The target is a tRNA-specific 2-thiouridylase from Eubacteriales, an enzyme that adds sulfur to a uridine in transfer RNA. The site spans helices, strands and loops, and mixes hydrophobic side chains with polar ones, including several glutamates.

Target sequence: MDGFNTFEKQDKVLLGLNSGSDAAAAMRILQQQGFAVQTFTAEHEVTPAGLLQLLADKAAELDCAFIATGHYARIEVDGEGLSHLLPAADTEADQSAALAGLPQEVLAKLVLPLGEFTKAEVAEMLADTAE

The starting design is a 91-residue minibinder that meets this surface mainly through its first helix.

Starting sequence: SREGRKERLLIGAKLVRASAKLSIRILRLEGKPDHEELIEELKEVLELAEDLIEYIEENVSDDDPDEEYEFLKNIIDEEGVERIRRINRRR

This is the structural model for those sequences.
């Protein structure tokens, strides 16, 4: 890692815009947390896991340390340093099963900003700024 | 109308919680010894966020006076959002 810098590799995230996710809300949350957000849209229809693999490949090319989507799932790191995909707080919106099987090197870069929120909370975030 | 104030405060506190968790995760993955102090500071912010979520769920009403709404909003902003940003800049 290059020393600290606001817009260097470590502060950049590549956000996928496809796959029926709430990408607009994810964008706003990432920006609010201080990331420099770049966007990516796959040219062909892909599964959620397929999108994440494409994002991981593209992030290396674009020098982004992180990848993100607007999928509803959570990631936590255990005491051994392994990343685990967990169900979203909103169990009805949960998409964690669709993301199963991703390798550790992809999960370790993955940010899922909507995992702690319900669909209703996401809708309120977007409605509040639409006025 | 003050409609939605409780939900907006709750969303703000949950955003602080999510941000603190993410920042801790990143520091743990990086594994540098001098990051332990930053992790401990972020754990304080995480604890604040959890306390705020519980307090807001149990005690806040949309009809509360404006100054009580602004007080909670300021804690979320200054002790949550901005504190995390300062910690992240020291990373």
């Amino acid at each position: 890692m290059d020393g600290f810098n606001t817009f260097e590799k470590q502060d950049k995230v590549l956000l996928g815009l496809n796959s029926g996710s709430d990408a607009a809300a994810a964008m706003r949350i990432l920006q609010q947390q201080g990331f420099a957000v770049q966007t990516f849209t796959a040219e062909h229809e892909v599964t959620p896991a397929g999108l994440l693999q494409l994002l991981a490949d593209k992030a290396a090319e674009l020098d982004c340390a992180f990848i993100a989507t607007g999928h509803y799932a959570r990631i936590e790191v255990d005491g051994e340093g392994l990343s685990h995909l967990l169900p979203a707080a909103d169990t009805e919106a949960d998409q964690s099963a669709a993301l199963a099987g991703l390798p550790q090197e992809v999960l370790a870069k993955l940010v899922l900003p909507l995992g702690e929120f319900t669909k209703a909370e996401v809708a309120e975030m977007l409605a509040d700024t639409a006025e | 109308s003050r409609e939605g104030r409780k939900e907006r405060l709750l969303i703000g506190a949950k955003l602080v919680r999510a941000s603190a968790k993410l920042s801790i995760r990143i520091l743990r993955l990086e594994g540098k010894p001098d990051h332990e102090e930053l992790i401990e500071e972020l754990k304080e912010v995480l604890e604040l966020a959890e306390d705020l979520i519980e307090y807001i769920e149990e005690n806040v009403s949309d009809d509360d006076p404006d100054e009580e709404y602004e007080f909670l909003k300021n804690i979320i902003d200054e002790e949550g959002v901005e504190r995390i940003r300062r910690i992240n800049r020291r990373r």

All structures and outcomes here are computed predictions, and none has been tested experimentally. Each step alters the current lead, the best binder so far, and is kept only if it outperforms that lead.

## Step 1: Positions 11 and 22

What happens if we change Ile11 to Leu and Leu22 to Phe, both in the binder's first helix?

Result: Predicted binding is weaker. Position 11 still meets the target's Glu121, Glu124 and Met125 and adds Phe117, while position 22 stays against target Phe35 and Val111. Binder Glu7 loses target Glu124, but neither change can be blamed alone.

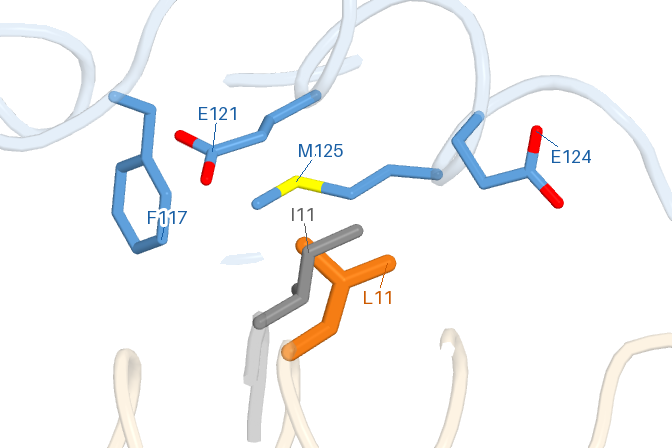
Ile11 to Leu, with the old side chain gray, the new one orange, and target Phe117, Glu121, Glu124 and Met125 blue. These views use one predicted model apiece and draw its polar contacts as dashes; the text counts only contacts that most of the models share.

## Step 2: Position 11

How does a polar change, Ile11 to Asn, fare?

Result: Computed binding goes down. Isoleucine rests against target Glu121, Glu124 and Met125, whereas asparagine only grazes them, and binder Lys14 loses target Phe117. The methionine and the glutamates' carbon stems probably prefer a hydrophobic partner.

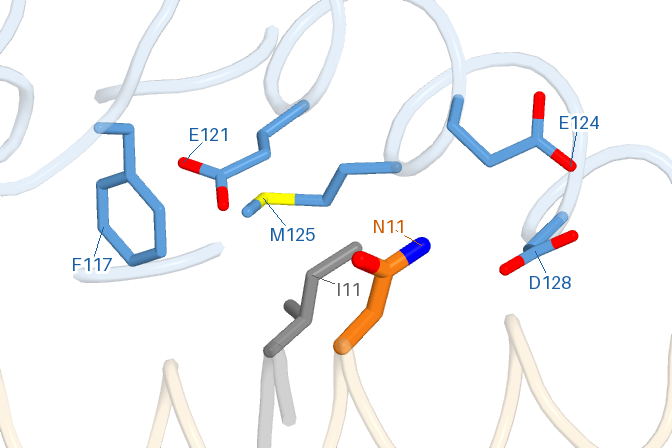
Ile11 to Asn, beside target Glu121, Glu124, Met125 and Asp128.

## Step 3: Position 25

Farther along the first helix, what does Arg25 to Val do?

Result: Predicted binding is essentially unchanged. Arginine lies against target Ile75 and Val77 and hydrogen-bonds to the backbone of Leu107 and Leu110; valine merely brushes the first pair. New packing by binder Lys21, Leu22 and Ile26 may compensate.

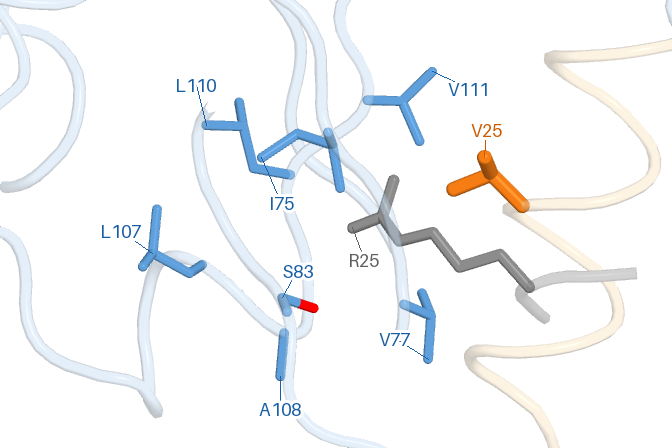
Arg25 to Val, with target Ile75, Val77, Leu107 and Leu110.

## Step 4: Position 89

What about Arg89 to Met, in the binder's third helix?

Result: Computed binding stays about level. Neither side chain makes lasting contact with the target, which probably explains why losing the charge matters little.

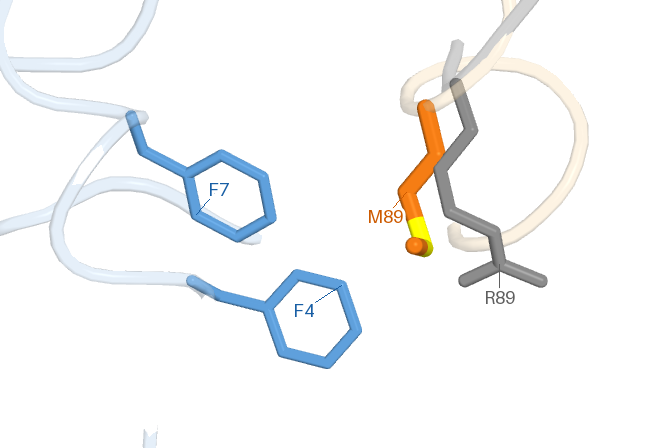
Arg89 to Met, with target Phe4 and Phe7.

## Step 5: Position 14

Lys14 to Arg keeps a positive charge in the first helix, so what should we expect?

Result: The variant underperforms in silico. Both residues touch target Phe117 and form a salt bridge with Glu121. Arginine also presses against Glu121 while binder Ile11 loses that contact, so its broader tip may crowd a neighbour.

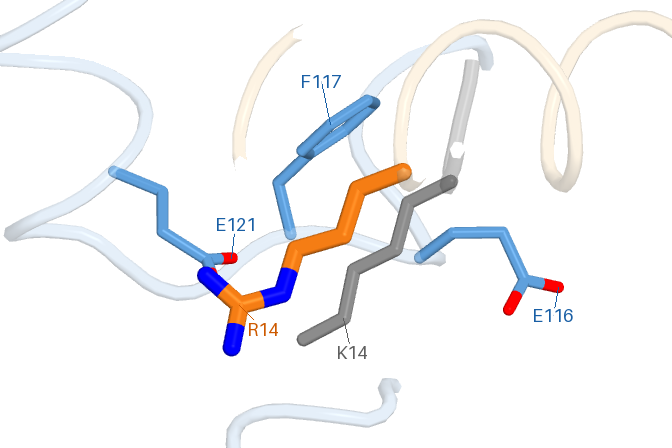
Lys14 to Arg, beside target Glu116, Phe117 and Glu121.

## Step 6: Position 25

What does an aromatic ring do, with Arg25 to Phe?

Result: Predicted binding is much weaker. The ring keeps contact with target Ile75 and Val77 but cannot make arginine's backbone hydrogen bonds, and binder Glu7 loses target Glu124. Valine gave up those bonds without a penalty, so the ring's rigid bulk is a likelier cause.

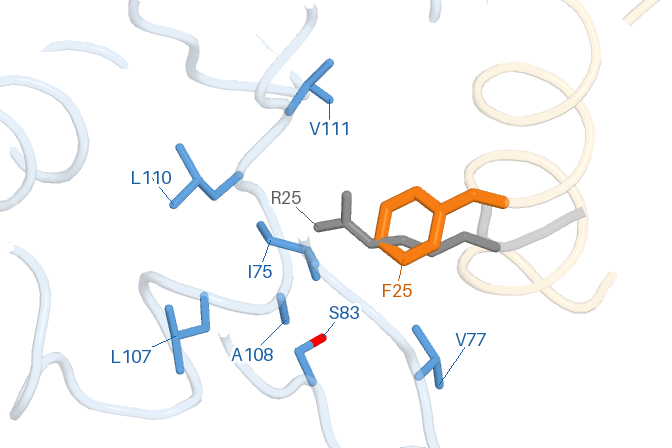
Arg25 to Phe, with target Ile75, Val77, Leu107 and Leu110.

## Step 7: Position 22

What if we remove a side chain, changing Leu22 to Gly?

Result: The predicted effect is negative. Leucine covers the target's hydrophobic Phe35 and Val111, while glycine only skims Gln33. The lost packing probably matters, and glycine's flexibility may also loosen the helix.

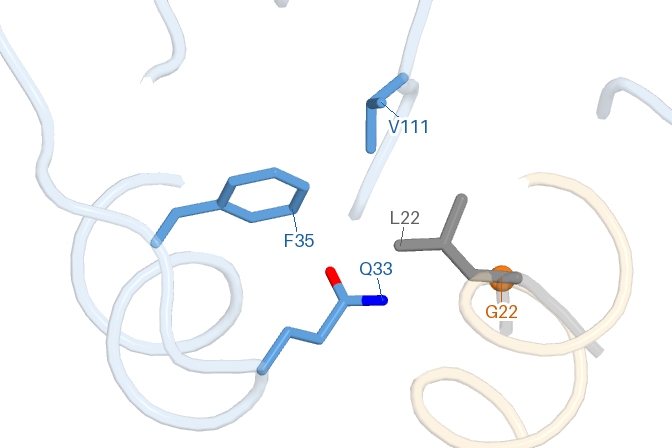
Leu22 to Gly, near target Gln33, Phe35 and Val111.

## Step 8: Positions 7 and 25

How do Glu7 to Lys and Arg25 to Ile, toward opposite ends of the first helix, behave together?

Result: Predicted binding is about the same. Position 7 touches target Glu124 with either charge. Ile25 retains only target Ile75, and binder Ile26 and Leu29 gain packing as Ile11 and Lys14 lose some. These shifts may cancel, though the separate effects are unknown.

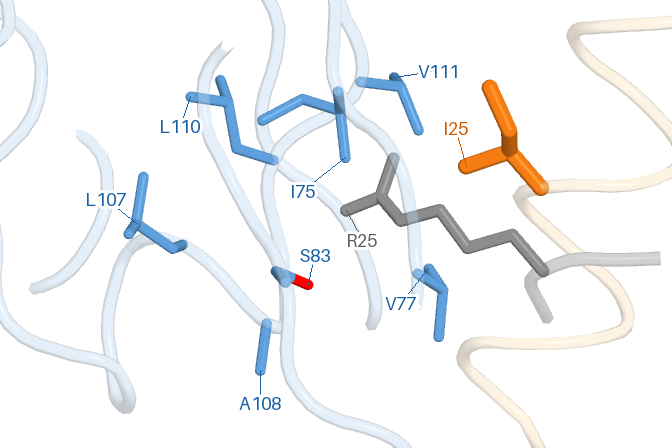
Arg25 to Ile, with target Ile75, Val77, Leu107 and Leu110.

## Step 9: Position 18

What follows from Ala18 to Pro, midway along the first helix?

Result: Computed binding goes down sharply. Both residues touch target Glu116, so the contacts do not explain it. Proline lacks the amide hydrogen needed for helical hydrogen bonding, and probably distorts the helix carrying most of the interface.

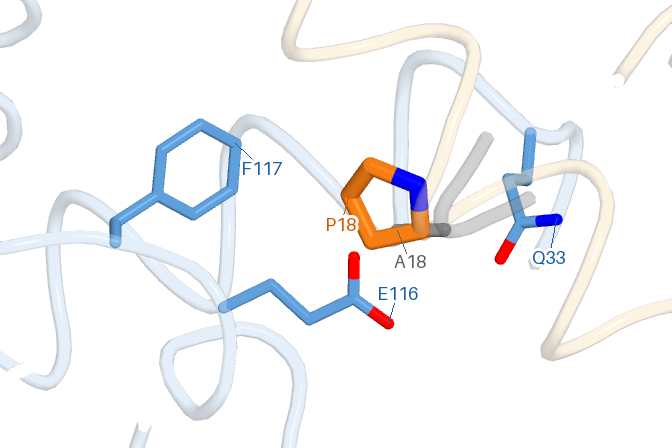
Ala18 to Pro, near target Gln33, Glu116 and Phe117.

## Step 10: Position 29

Near the end of that helix, how does Leu29 to Ile compare?

Result: The predicted effect is roughly neutral. Isoleucine keeps leucine's contact with target Val77 and adds Ala108. These equally sized hydrophobic residues appear to serve about equally well.

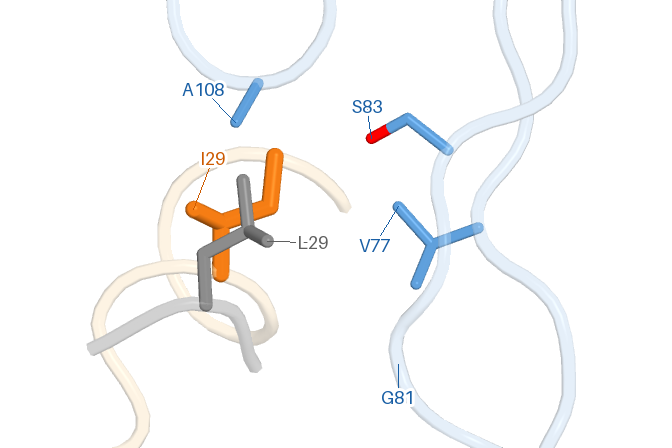
Leu29 to Ile, with target Val77, Gly81, Ser83 and Ala108.

## Step 11: Position 25

What happens when Arg25 to Ala leaves just a methyl group?

Result: Predicted binding is reduced. Arginine's packing and hydrogen bonds disappear, alanine finds no stable partner, and the binder shifts on the target. Its neighbours gain the same contacts as with valine, suggesting that valine's extra bulk helps hold the binder in place.

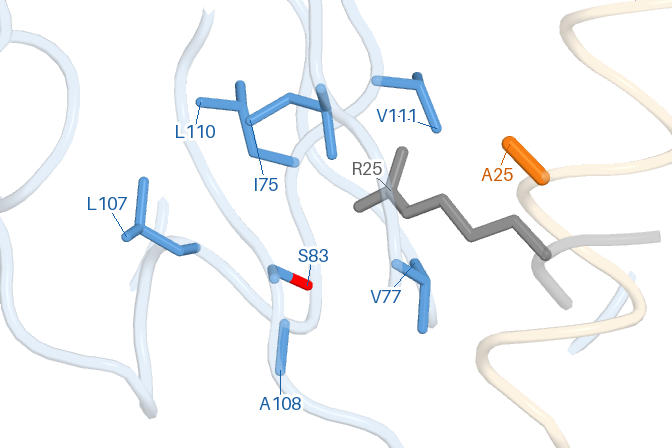
Arg25 to Ala, with target Ile75, Val77, Leu107 and Leu110.

## Step 12: Position 91

In the binder's terminal loop, what does Arg91 to Val do?

Result: Computed binding hardly moves. Arginine touches target Gln10 and forms a salt bridge with Asp11, and valine keeps neither. An ion pair at a potentially mobile chain end may be worth little.

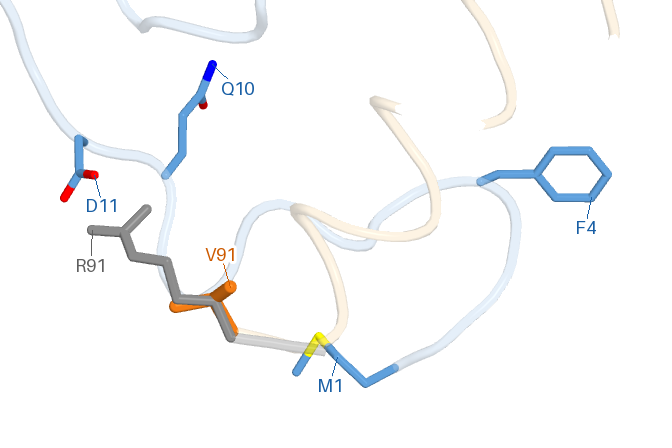
Arg91 to Val, near target Phe4, Gln10 and Asp11.

## Step 13: Position 29

What if we shorten a side chain by one carbon, with Leu29 to Val?

Result: Predicted binding is stronger, and this variant replaces the starting design as the current lead. Leucine sits against target Val77, whereas valine lightly touches Val77, Ser83 and Ala108. The contacts offer no clear explanation, though a smaller residue may let the helix end settle more comfortably.

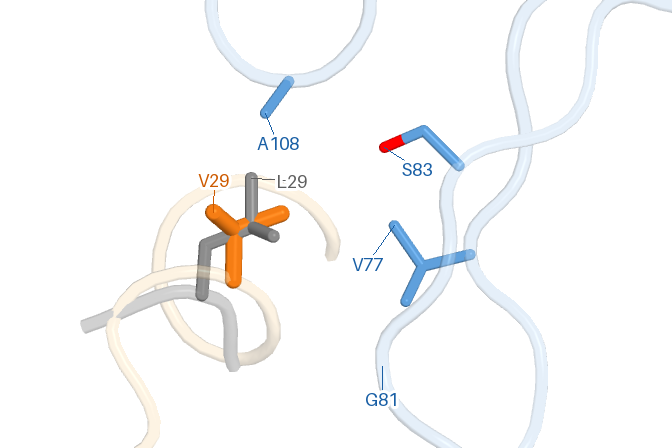
Leu29 to Val, with target Val77, Gly81, Ser83 and Ala108.

## Step 14: Position 25

With Val29 in the binder, how does Arg25 to Met fare?

Result: It underperforms the current lead in silico. Arginine here contacts target Ile75 and Val77 and hydrogen-bonds to the Leu110 backbone; methionine instead reaches Phe66, Lys109 and Val111. The binder shifts, and its Ala18 loses target Glu116 and Phe117. Methionine's new partners may draw the helix out of position.

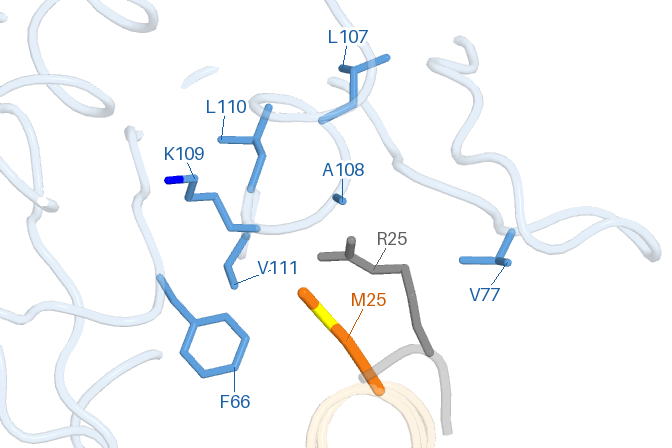
Arg25 to Met, with target Phe66, Val77, Lys109 and Val111.

## Step 15: Positions 7 and 25

What comes of pairing Glu7 to Met with Arg25 to Asp?

Result: Computed binding goes up, and both changes join Val29 in the current lead. Met7 keeps the contact with target Glu124 while removing a negative charge beside it. Asp25 trades arginine's contacts for packing against target Glu76 and Val77 and a hydrogen bond to the Val77 backbone, which binder Arg28 now also bonds to. Either change could be responsible, and the gain comes despite binder Lys21 approaching the target's like-charged Arg74.

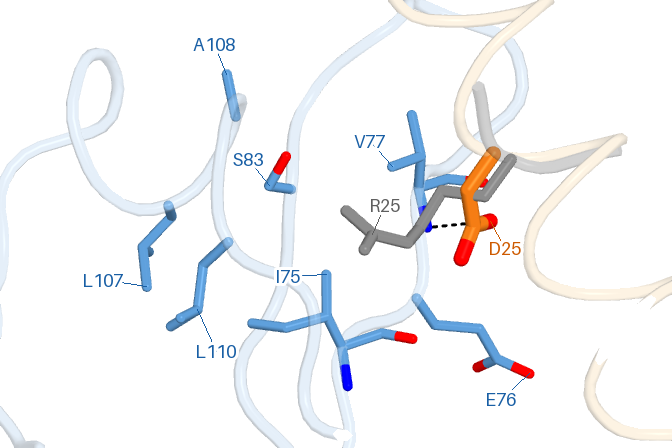
Arg25 to Asp, with target Ile75, Glu76, Val77 and Leu110.

## Step 16: Position 15

In the middle of the first helix, what does Leu15 to Tyr do?

Result: Predicted binding is improved, so Tyr15 enters the current lead. Leucine touches target Ile29 and Phe117. Tyrosine keeps the former, gives up the latter, and lies along target Gln32 and Gln33, hydrogen-bonding to their backbones. A ring tipped with a hydroxyl seems suited to this partly hydrophobic, partly polar surface.

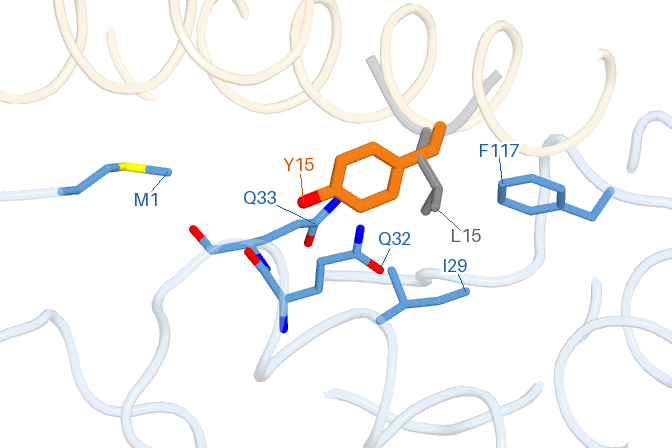
Leu15 to Tyr, beside target Ile29, Gln32, Gln33 and Phe117.

## Step 17: Position 26

How does trimming another first-helix residue, Ile26 to Val, turn out?

Result: Predicted binding is effectively unchanged, so Ile26 stays. Both residues rest on target Phe66, suggesting that the extra carbon is dispensable. Binder Met7 also picks up target Ala120, without evident benefit.

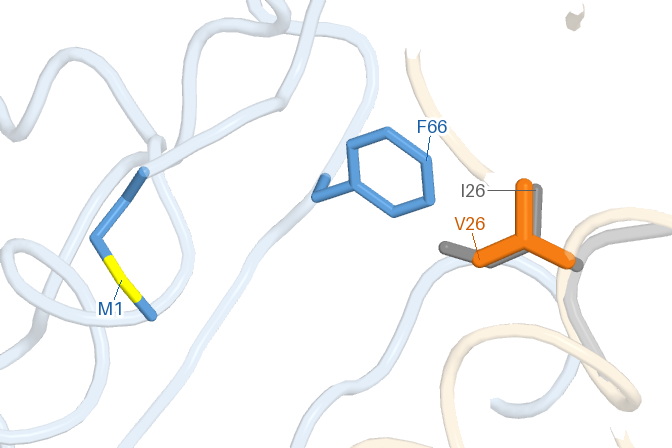
Ile26 to Val, with target Met1 and Phe66.

## What the target wants

The best design carries Glu7 to Met, Leu15 to Tyr, Arg25 to Asp and Leu29 to Val. Its predicted binding is far stronger than the starting design's, and its interface is modelled with confidence.

Final sequence: SREGRKMRLLIGAKYVRASAKLSIDILRVEGKPDHEELIEELKEVLELAEDLIEYIEENVSDDDPDEEYEFLKNIIDEEGVERIRRINRRR

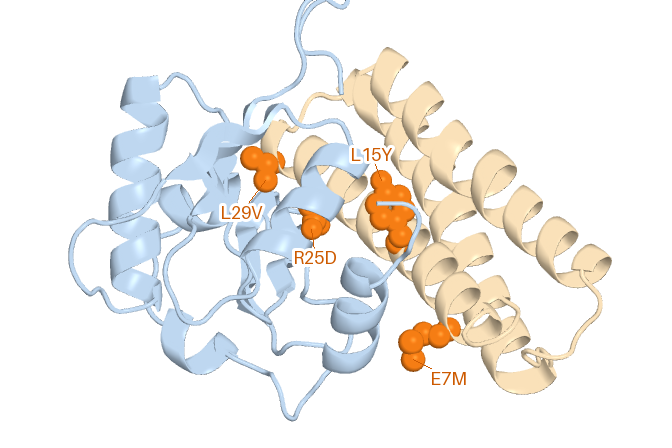
The final complex, with the target pale blue, the binder pale orange, and side chains that differ from the start as orange spheres.

The predictions favor an unbroken first helix with hydrophobic side chains along its face: Ile11 against target Met125, Leu22 against target Phe35 and Val111, isoleucine or valine at 26 against target Phe66, and a small Val29 near target Val77 and Ala108. Alongside them, binder Arg8, Lys14, Arg17 and Lys21 pair with the target's Glu124, Glu121 and Glu116. Tyr15 is favored for a spot offering both packing and backbone hydrogen bonds. Asp25 also reaches the target backbone, although its predicted benefit is seen only together with Met7. Binder positions 89 and 91 appear to matter little.

In the binder, the predictions argue most strongly against proline at 18 and phenylalanine at 25. They also disfavor alanine or methionine at 25, asparagine at 11, arginine at 14 and glycine at 22.